Antibody variants against a putative 60S ribosomal protein L14

The starting design was an antibody Fv modelled against a putative 60S ribosomal protein L14 from flowering plants (Mesangiospermae), possibly a single domain of it. Its heavy chain lay against a target strand and nearby loops, with the light chain covering an adjoining loop. All structures here were computed, and the binding outcomes were judged from those predictions rather than measured.

Target sequence: MSFQRYVEIGRVALINYGKEYGRLVVIVDVIDQNQALVDAPDIVRGQINFKRLSLTYIKIDIPKIPKKSKLIVAMDAADVKE

Starting design: VH: DVQLQESGPGLVKPSQSLSLTCSVTGYSISSGYQWNWIRQFPGNKLEWMGYIILKRMKNYNPSLKNRVSITRDTSKNQFFLKLNSVTAEDTARYYCTRLSGGNNYWGQGTLVTVSA VL: DIVMTQSQKFMSTSVGDRVSITCKASQNIDENLAWYQQKPGQSPKLLIYSASSRNTGVPDRFTGSGSGTDFTLTINNMKSEDLADYFCQQPEEYPLTFGAGTKLELK

The two are predicted to dock like this:
Amino acid sequence: MSFQRYVEIGRVALINYGKEYGRLVVIVDVIDQNQALVDAPDIVRGQINFKRLSLTYIKIDIPKIPKKSKLIVAMDAADVKE
Amino acid sequence: DVQLQESGPGLVKPSQSLSLTCSVTGYSISSGYQWNWIRQFPGNKLEWMGYIILKRMKNYNPSLKNRVSITRDTSKNQFFLKLNSVTAEDTARYYCTRLSGGNNYWGQGTLVTVSA
Amino acid sequence: DIVMTQSQKFMSTSVGDRVSITCKASQNIDENLAWYQQKPGQSPKLLIYSASSRNTGVPDRFTGSGSGTDFTLTINNMKSEDLADYFCQQPEEYPLTFGAGTKLELK
Repeated sequence: MSFQRYVEIGRVALINYGKEYGRLVVIVDVIDQNQALVDAPDIVRGQINFKRLSLTYIKIDIPKIPKKSKLIVAMDAADVKE
Repeated sequence: DVQLQESGPGLVKPSQSLSLTCSVTGYSISSGYQWNWIRQFPGNKLEWMGYIILKRMKNYNPSLKNRVSITRDTSKNQFFLKLNSVTAEDTARYYCTRLSGGNNYWGQGTLVTVSA
Repeated sequence: DIVMTQSQKFMSTSVGDRVSITCKASQNIDENLAWYQQKPGQSPKLLIYSASSRNTGVPDRFTGSGSGTDFTLTINNMKSEDLADYFCQQPEEYPLTFGAGTKLELK
């Protein structure tokens, strides 16, 4: 039996393939069982396949599809908290 | 222009710690990219040592057996490598890098020799 | 750890030749493979990412191919400036690992 790995809004992930390899993004919506909407302060919000993401243990507290400004504040707060 | 430059002592005694600085210009290290240390041994073998992204997200090569620490100072736009308990086998050219598919930057590297 | 194997340590070639450098991964990495060029006295320079995508500024005589475990870097119309070490590298899983390198030499 095969299970899709759980992804969730606020999950911090690394892009693990392609031109943007190594960039940190946040899942801001789950589109379907294969696709997420991701965003970060310096990128255009966009859709990506879960295969292209390596999930981290870090989750930040954000609503579904937050405004960019709220995302930036939440990411800054998560960085400082450590 | 994005530039990375390694600095630190070129000679370290066995059992001591190796400490290096990567100074970054033309781009903020507080961005959401991985900032890496890679070393190249005599004979050209390349070894990834670890990365830091943000303040607390770090990943180290298990082969270094907890001897490695990577930290950063965003006010100076610098990140650092510390390698403890060095031996002659740690003699290498050390590179700081931003590895990505298309946005791939390396410093020129600094030679560190471990010798009595 | 994923072991990256470059079976040819040295290759002798001539200007104008077509050269193929191979790399084998110890497990499936799909297309997640990079090729680096390192000239004497320089740091490594990214040529190819994602098995076949050329980095900006890389001449089109450099092509990458393969998927899964077997990968090839091909240089068409070899030039003297292509004298270098060539490394494959997998970013599929940590720790990131490199091949031991293939050194191109002119005859």

H: and L: mark the antibody's heavy and light chains, and unprefixed residues belong to the target. Numbering is sequential along each chain. H:Gly32 and H:Gln34 made backbone hydrogen bonds with Leu24 and Gly22, CDR-H2 gathered around Leu24, and CDR-H3 followed the backbone from Gly18 to Tyr21. The light chain met Tyr17 and Tyr21. Each variant was compared with its parent, the best design up to that point.

The first variant changed H:tyrosine 33 to tryptophan, H:tyrosine 51 to glycine, H:isoleucine 53 to leucine and H:glycine 101 to aspartate. H:Tyr33 had hydrogen-bonded to Glu20 and Arg23, H:Tyr51 had grazed Leu14, H:Ile53 had rested on Leu24, and H:Gly101 had bonded to the Gly18 and Lys19 backbone. According to the prediction, the edits made the antibody far worse at holding the target. No reliable complex emerged, and no single edit could be blamed.

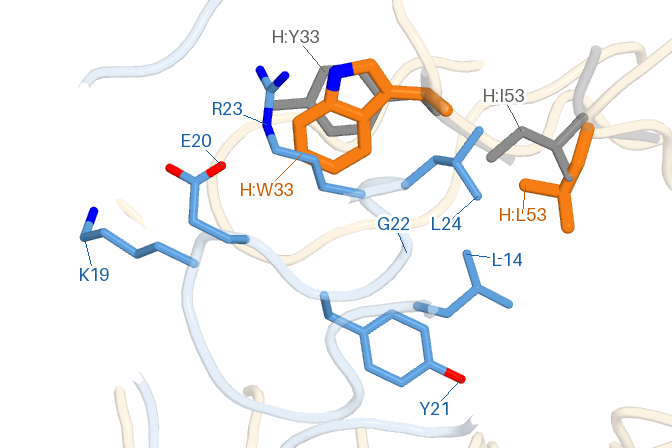
H:Tyr33 to tryptophan and H:Ile53 to leucine near Arg23 and Leu24, with old side chains gray, new ones orange and target residues blue. In every panel, a dashed line is a polar contact in that particular model; only those that persist from model to model count as bonds in the text.

The second changed H:isoleucine 53 to leucine and H:arginine 56 to lysine, residues that had touched Leu24 and Glu82 respectively. Weaker binding was computed for this pair. The antibody's placement became uncertain, suggesting that side-chain shape mattered at one or both sites, since hydrophobicity and charge were preserved.

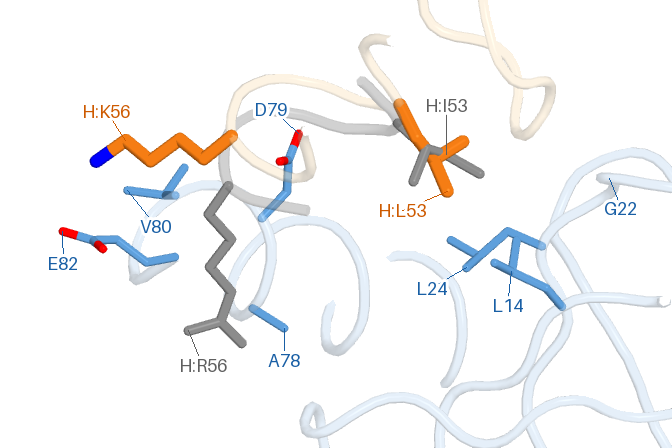
H:Arg56 to lysine and H:Ile53 to leucine, with Leu24 and Glu82.

Next came H:leucine 54 to threonine and H:methionine 57 to leucine. Both originals had contacted Leu24, the first also reaching Asp79 and the second Thr56 and Ile58. Introducing them gave tighter predicted binding, and this became the parent. H:Thr54 only brushed Glu82, but H:Leu57 added Tyr57 to the methionine's contacts. H:Ile53 gained Leu14 and H:Arg56 bonded to the Tyr57 backbone, although backbone bonds to Asp79 and Lys19 were lost. Together, the edits may have seated CDR-H2 more snugly.

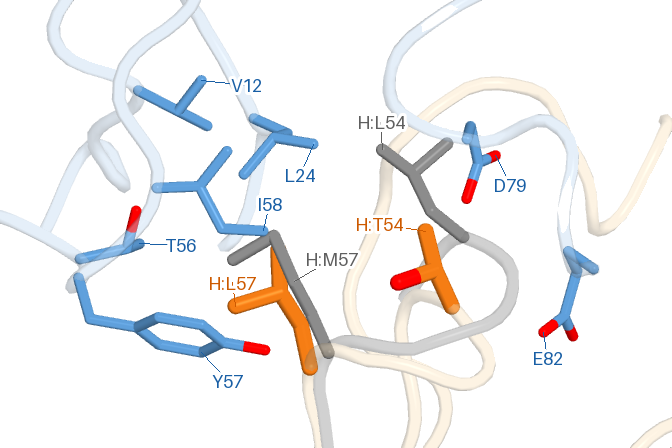
H:Met57 to leucine and H:Leu54 to threonine, with Leu24, Tyr57 and Ile58.

The fourth variant changed H:threonine 54 to arginine, at the edge of Glu82, and L:asparagine 32 to tyrosine, where the amide had bonded to the Asn16 backbone and lain against Tyr17. This mutant was predicted to bind far less avidly than the parent. It had no dependable placement, perhaps because one or both larger side chains lacked room.

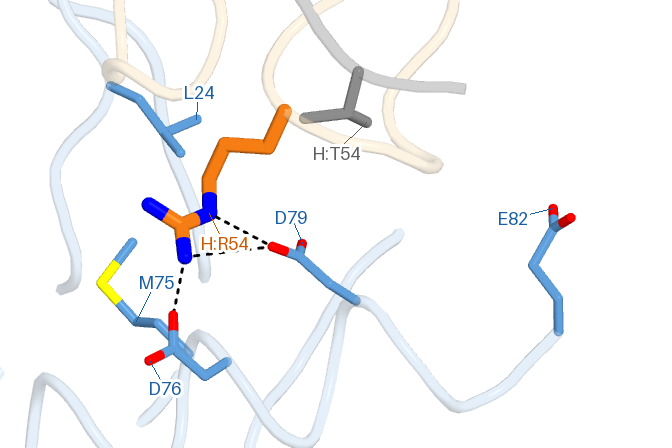
H:Thr54 to arginine, with Leu24, Asp79 and Glu82.

The fifth combined H:tyrosine 27 to arginine, H:serine 31 to asparagine, L:asparagine 32 to alanine and L:serine 50 to aspartate. The heavy residues had skimmed Arg23, H:Ser31 also Asp42, while the light residues had touched Tyr17 and L:Asn32 had bonded to Asn16. With these edits, the antibody was expected to bind less tightly. H:Arg27 and L:Ala32 made no lasting contact, and H:Asn31 hardly reached Arg23. A new bond from L:Asp50 to the Gly18 backbone apparently could not offset the losses.

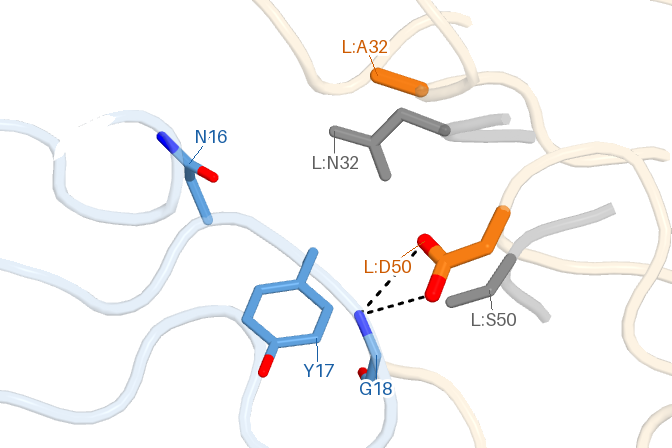
L:Ser50 to aspartate and L:Asn32 to alanine, with Asn16, Tyr17 and Gly18.

The sixth changed H:leucine 57 to glycine and L:serine 50 to threonine. The leucine had covered Leu24, Thr56, Tyr57 and Ile58, and the serine had touched Tyr17. The prediction made this variant much worse at holding the target. No trustworthy complex formed. Stripping the side chain from a hydrophobic patch was a plausible cause, though it was not tested alone.

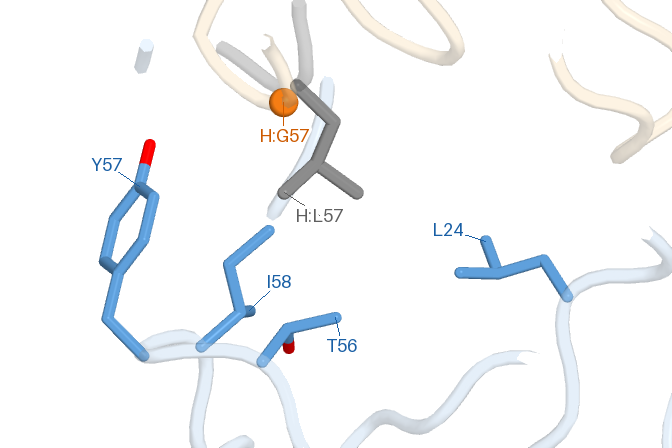
H:Leu57 to glycine, with Leu24, Thr56, Tyr57 and Ile58.

A single edit, H:tyrosine 33 to phenylalanine, then removed the hydroxyl from a residue that had bonded to Glu20 and Arg23. Computed binding was essentially unaltered, and the parent was kept. The ring still lay against Gly22 and Arg23, so the hydrogen bonds seemed to contribute little.

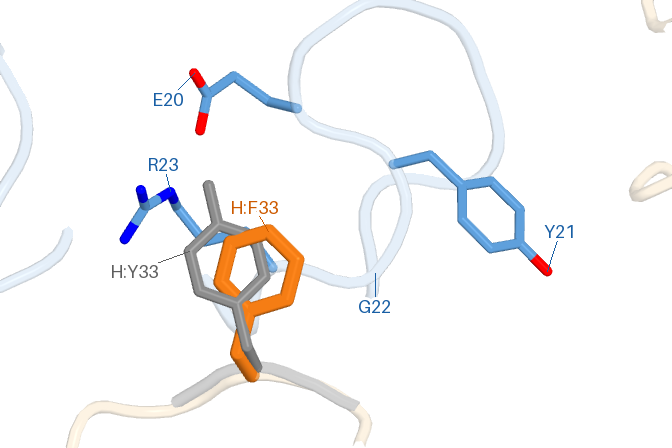
H:Tyr33 to phenylalanine, with Glu20, Gly22 and Arg23.

The eighth variant changed H:threonine 54 to aspartate, H:glycine 101 to arginine, L:proline 91 to lysine and L:tyrosine 94 to arginine. H:Thr54 had brushed Glu82, H:Gly101 had bonded to the Gly18–Lys19 backbone, and both light residues had hydrogen-bonded to Tyr21. Introducing these charges gave much looser predicted binding. The complex could not be modelled reliably, possibly because the charges were costly to bury.

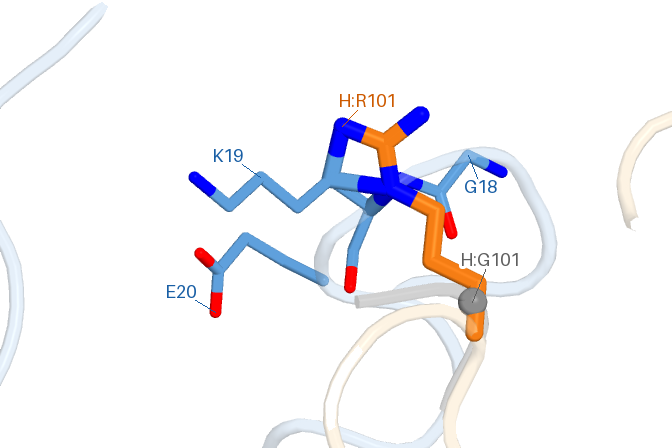
H:Gly101 to arginine, with Gly18, Lys19 and Glu20.

The ninth changed only H:serine 31 to tyrosine, where the serine had scarcely reached Arg23 and Asp42. This mutant was predicted to bind more avidly and became the parent. The ring settled against Pro41 and Asp42, while H:Tyr27 gained a hydrogen bond to Asp42 and H:Asn103 one to Glu20. A salt bridge between L:Asp30 and Lys51 disappeared. The larger side chain probably helped by covering surface that serine could not reach.

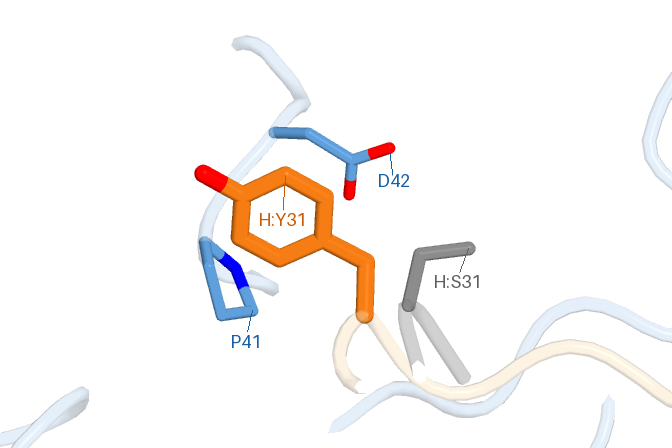
H:Ser31 to tyrosine, with Pro41 and Asp42.

The tenth combined H:tyrosine 33 to isoleucine, H:lysine 55 to arginine, L:proline 91 to arginine and L:tyrosine 94 to phenylalanine. H:Tyr33 had engaged Glu20, Gly22 and Arg23, H:Lys55 had touched Glu82, and the light pair had bonded to Tyr21. With these edits, the antibody was expected to bind more tightly, and all were carried forward. H:Ile33 rested on Arg23, and H:Arg55 bonded to the Val80 and Lys81 backbone. L:Arg91 lay against Tyr21, which L:Phe94 only grazed. Several hydrogen bonds vanished and H:Arg98 approached the like-charged Arg23, so the contacts did not clearly explain the gain.

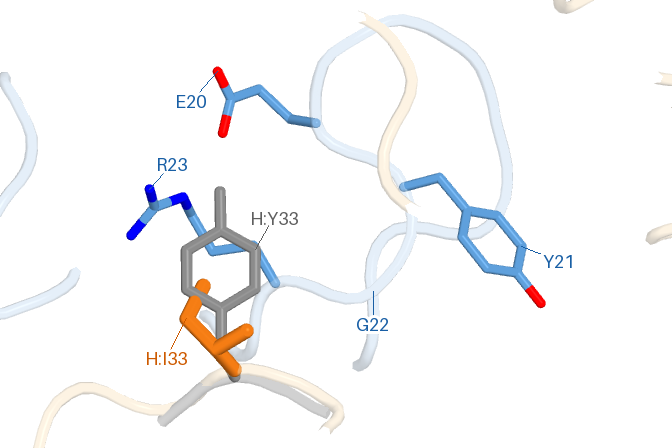
H:Tyr33 to isoleucine, with Glu20, Gly22 and Arg23.

Next, H:isoleucine 33 to aspartate was paired with H:threonine 54 to lysine, replacing residues that had contacted Arg23 and Asp79 respectively. According to the prediction, the pair made the antibody far worse at holding the target. H:Asp33 formed a salt bridge with Arg23 but sat near Asp42, H:Lys54 touched Leu24 and Asp79, and H:Tyr31 lost Pro41. Repulsion and the cost of burying charges may have outweighed the bridge.

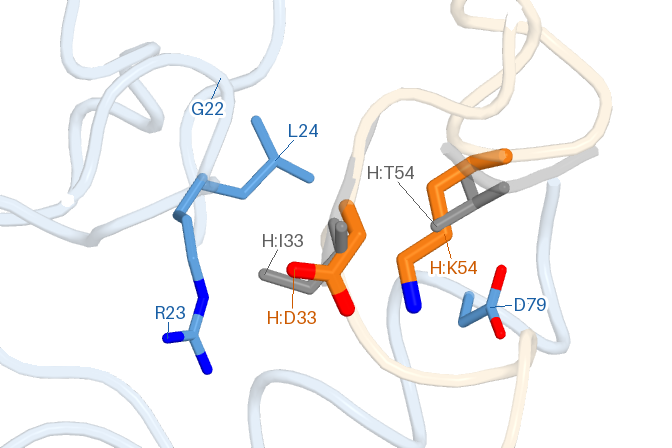
H:Ile33 to aspartate and H:Thr54 to lysine, with Arg23, Leu24 and Asp79.

The twelfth variant changed H:isoleucine 33 to leucine, against Arg23, and H:serine 100 to lysine, where serine had bonded to the Tyr21 backbone. Weaker binding was computed for it. H:Leu33 kept its contact, while H:Lys100 formed a salt bridge with Glu20 but came close to Arg23. H:Gln34 lost its backbone bond to Gly22, suggesting that the strand pairing had been disturbed.

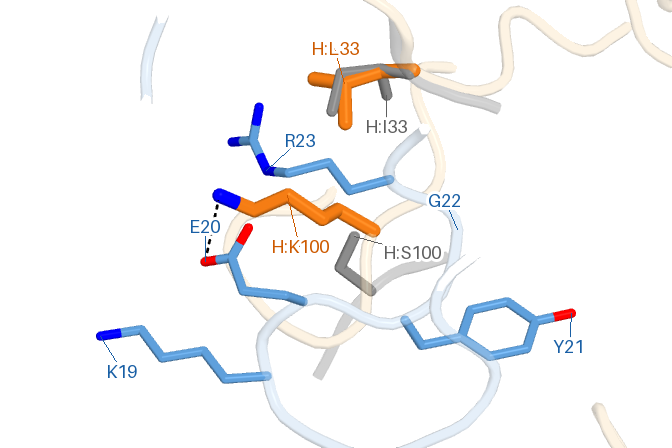
H:Ser100 to lysine and H:Ile33 to leucine, with Glu20, Tyr21 and Arg23.

The thirteenth changed H:tyrosine 27 to arginine and H:leucine 57 to phenylalanine. The tyrosine had bonded to Asp42, and the leucine had covered Leu24 and Thr56 through Ile58. Introducing both gave far looser predicted binding. H:Arg27 paired with Asp42 but also neared Arg23. H:Phe57 lost Tyr57, as did H:Arg56, and H:Ile53 left Leu14. Charge repulsion, a ring that unseated CDR-H2, or both could have been responsible.

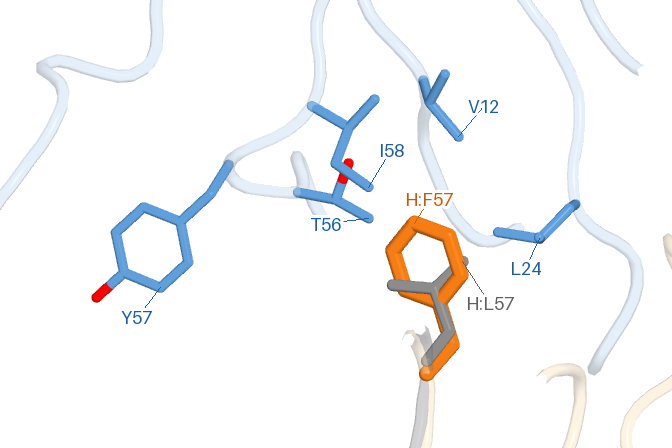
H:Leu57 to phenylalanine, with Leu24, Thr56, Tyr57 and Ile58.

Then H:glycine 32 to alanine added a methyl group beside the backbone bond to Leu24. This mutant was predicted to bind less avidly than the parent. The bond survived and the methyl touched Leu24, but H:Tyr31 lost Pro41. Even this small addition seemed to shift the loop.

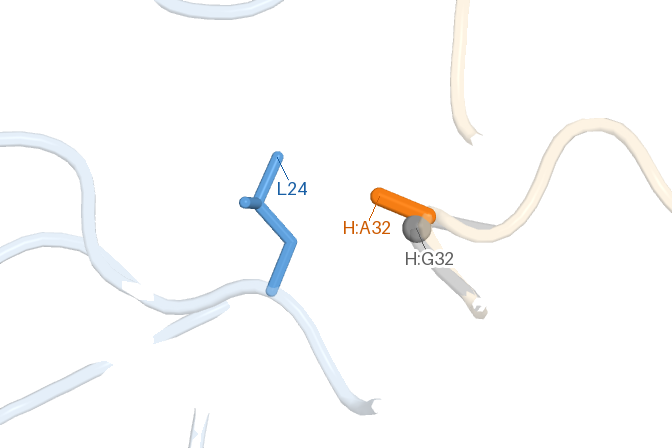
H:Gly32 to alanine, with Leu24.

The fifteenth variant combined H:tyrosine 27 to tryptophan, H:glycine 32 to histidine, H:arginine 98 to threonine and L:asparagine 32 to glutamine. In order, the originals had bonded to Asp42, bonded to Leu24, sat near Arg23, and brushed Asn16 and Tyr17. With these edits, the antibody was expected to bind far less tightly. H:Trp27 and H:Thr98 made no stable contact, although L:Gln32 bonded to the Asn16 backbone. H:His32 kept the Leu24 bond, but the Pro41 contact was lost again, along with the salt bridge from H:Arg72 to Asp79. Crowding at H:32 may have contributed.

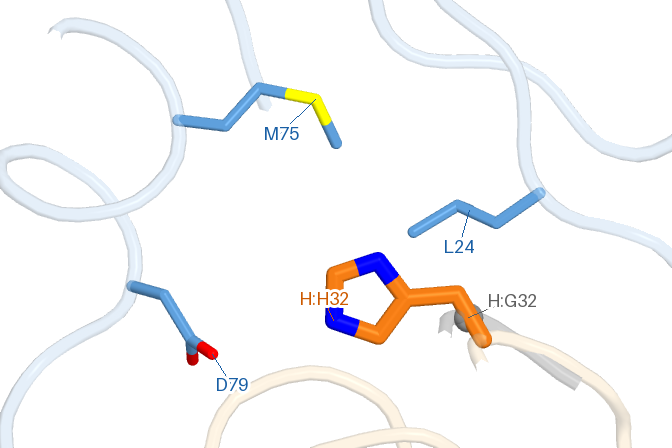
H:Gly32 to histidine, with Leu24, Met75 and Asp79.

The sixteenth restored two starting residues, changing H:arginine 55 to lysine and L:arginine 91 to proline. The arginines had engaged Val80 through Glu82, and Tyr21, respectively. The prediction left the antibody no better or worse at holding the target, so the parent stayed. H:Lys55 touched only Glu82, and L:Pro91 regained its backbone bond to Tyr21. This suggested that the tenth variant's gain came mainly from H:Ile33, L:Phe94 or both.

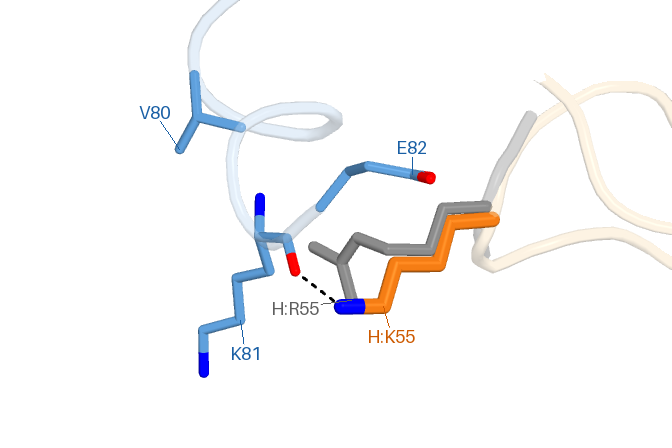
H:Arg55 to lysine, with Val80, Lys81 and Glu82.

The seventeenth changed H:arginine 56 to tryptophan, H:serine 100 to phenylalanine, H:glycine 101 to tryptophan and L:glutamate 31 to leucine. H:Arg56 had bonded to the Tyr57 and Ala78 backbone, H:Ser100 and H:Gly101 to that of Tyr21 and Lys19, and L:Glu31 had skimmed Tyr17. Much weaker binding was computed. No credible complex remained, perhaps because bulky rings could not fit these close backbone contacts.

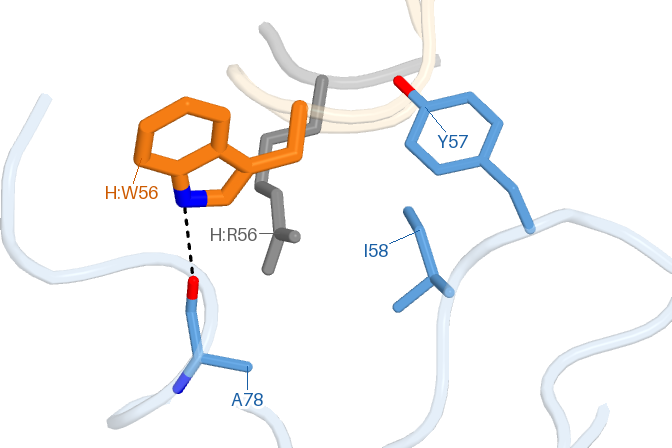
H:Arg56 to tryptophan, with Tyr57, Ile58 and Ala78.

The best design overall was the tenth variant, carrying H:Tyr31, H:Ile33, H:Thr54, H:Arg55, H:Leu57, L:Arg91 and L:Phe94. It was predicted to bind far better than the start, with moderate confidence in the modelled interface.

Final design: VH: DVQLQESGPGLVKPSQSLSLTCSVTGYSISYGIQWNWIRQFPGNKLEWMGYIITRRLKNYNPSLKNRVSITRDTSKNQFFLKLNSVTAEDTARYYCTRLSGGNNYWGQGTLVTVSA VL: DIVMTQSQKFMSTSVGDRVSITCKASQNIDENLAWYQQKPGQSPKLLIYSASSRNTGVPDRFTGSGSGTDFTLTINNMKSEDLADYFCQQREEFPLTFGAGTKLELK

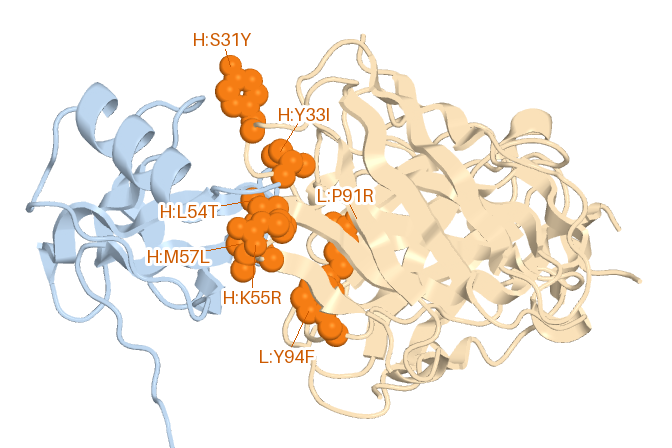
The whole final complex, with the target pale blue, the antibody pale orange and side chains that differ from the start as orange spheres.

The predictions favored an antibody that paired its backbone with Gly22 and Leu24 through H:Gln34 and H:Gly32, where even alanine was costly. Around that pairing they favored tyrosine at H:31 over Pro41 and Asp42, tyrosine at H:27, and an uncharged residue such as isoleucine at H:33 against Arg23. The patch around Leu14, Leu24 and Ile58 suited the medium-sized aliphatic H:Ile53 and H:Leu57, with neutral threonine at H:54, H:Arg56 bonding to target backbone and H:Arg72 pairing with Asp79. Small H:Ser100 and H:Gly101 suited the Lys19–Tyr21 loop, while H:55 and L:91 tolerated a joint return to their starting residues. The main things to avoid appeared to be bulk at close backbone contacts and new charges around Arg23, where salt bridges came with like-charge neighbours, although most of that evidence came from combined edits.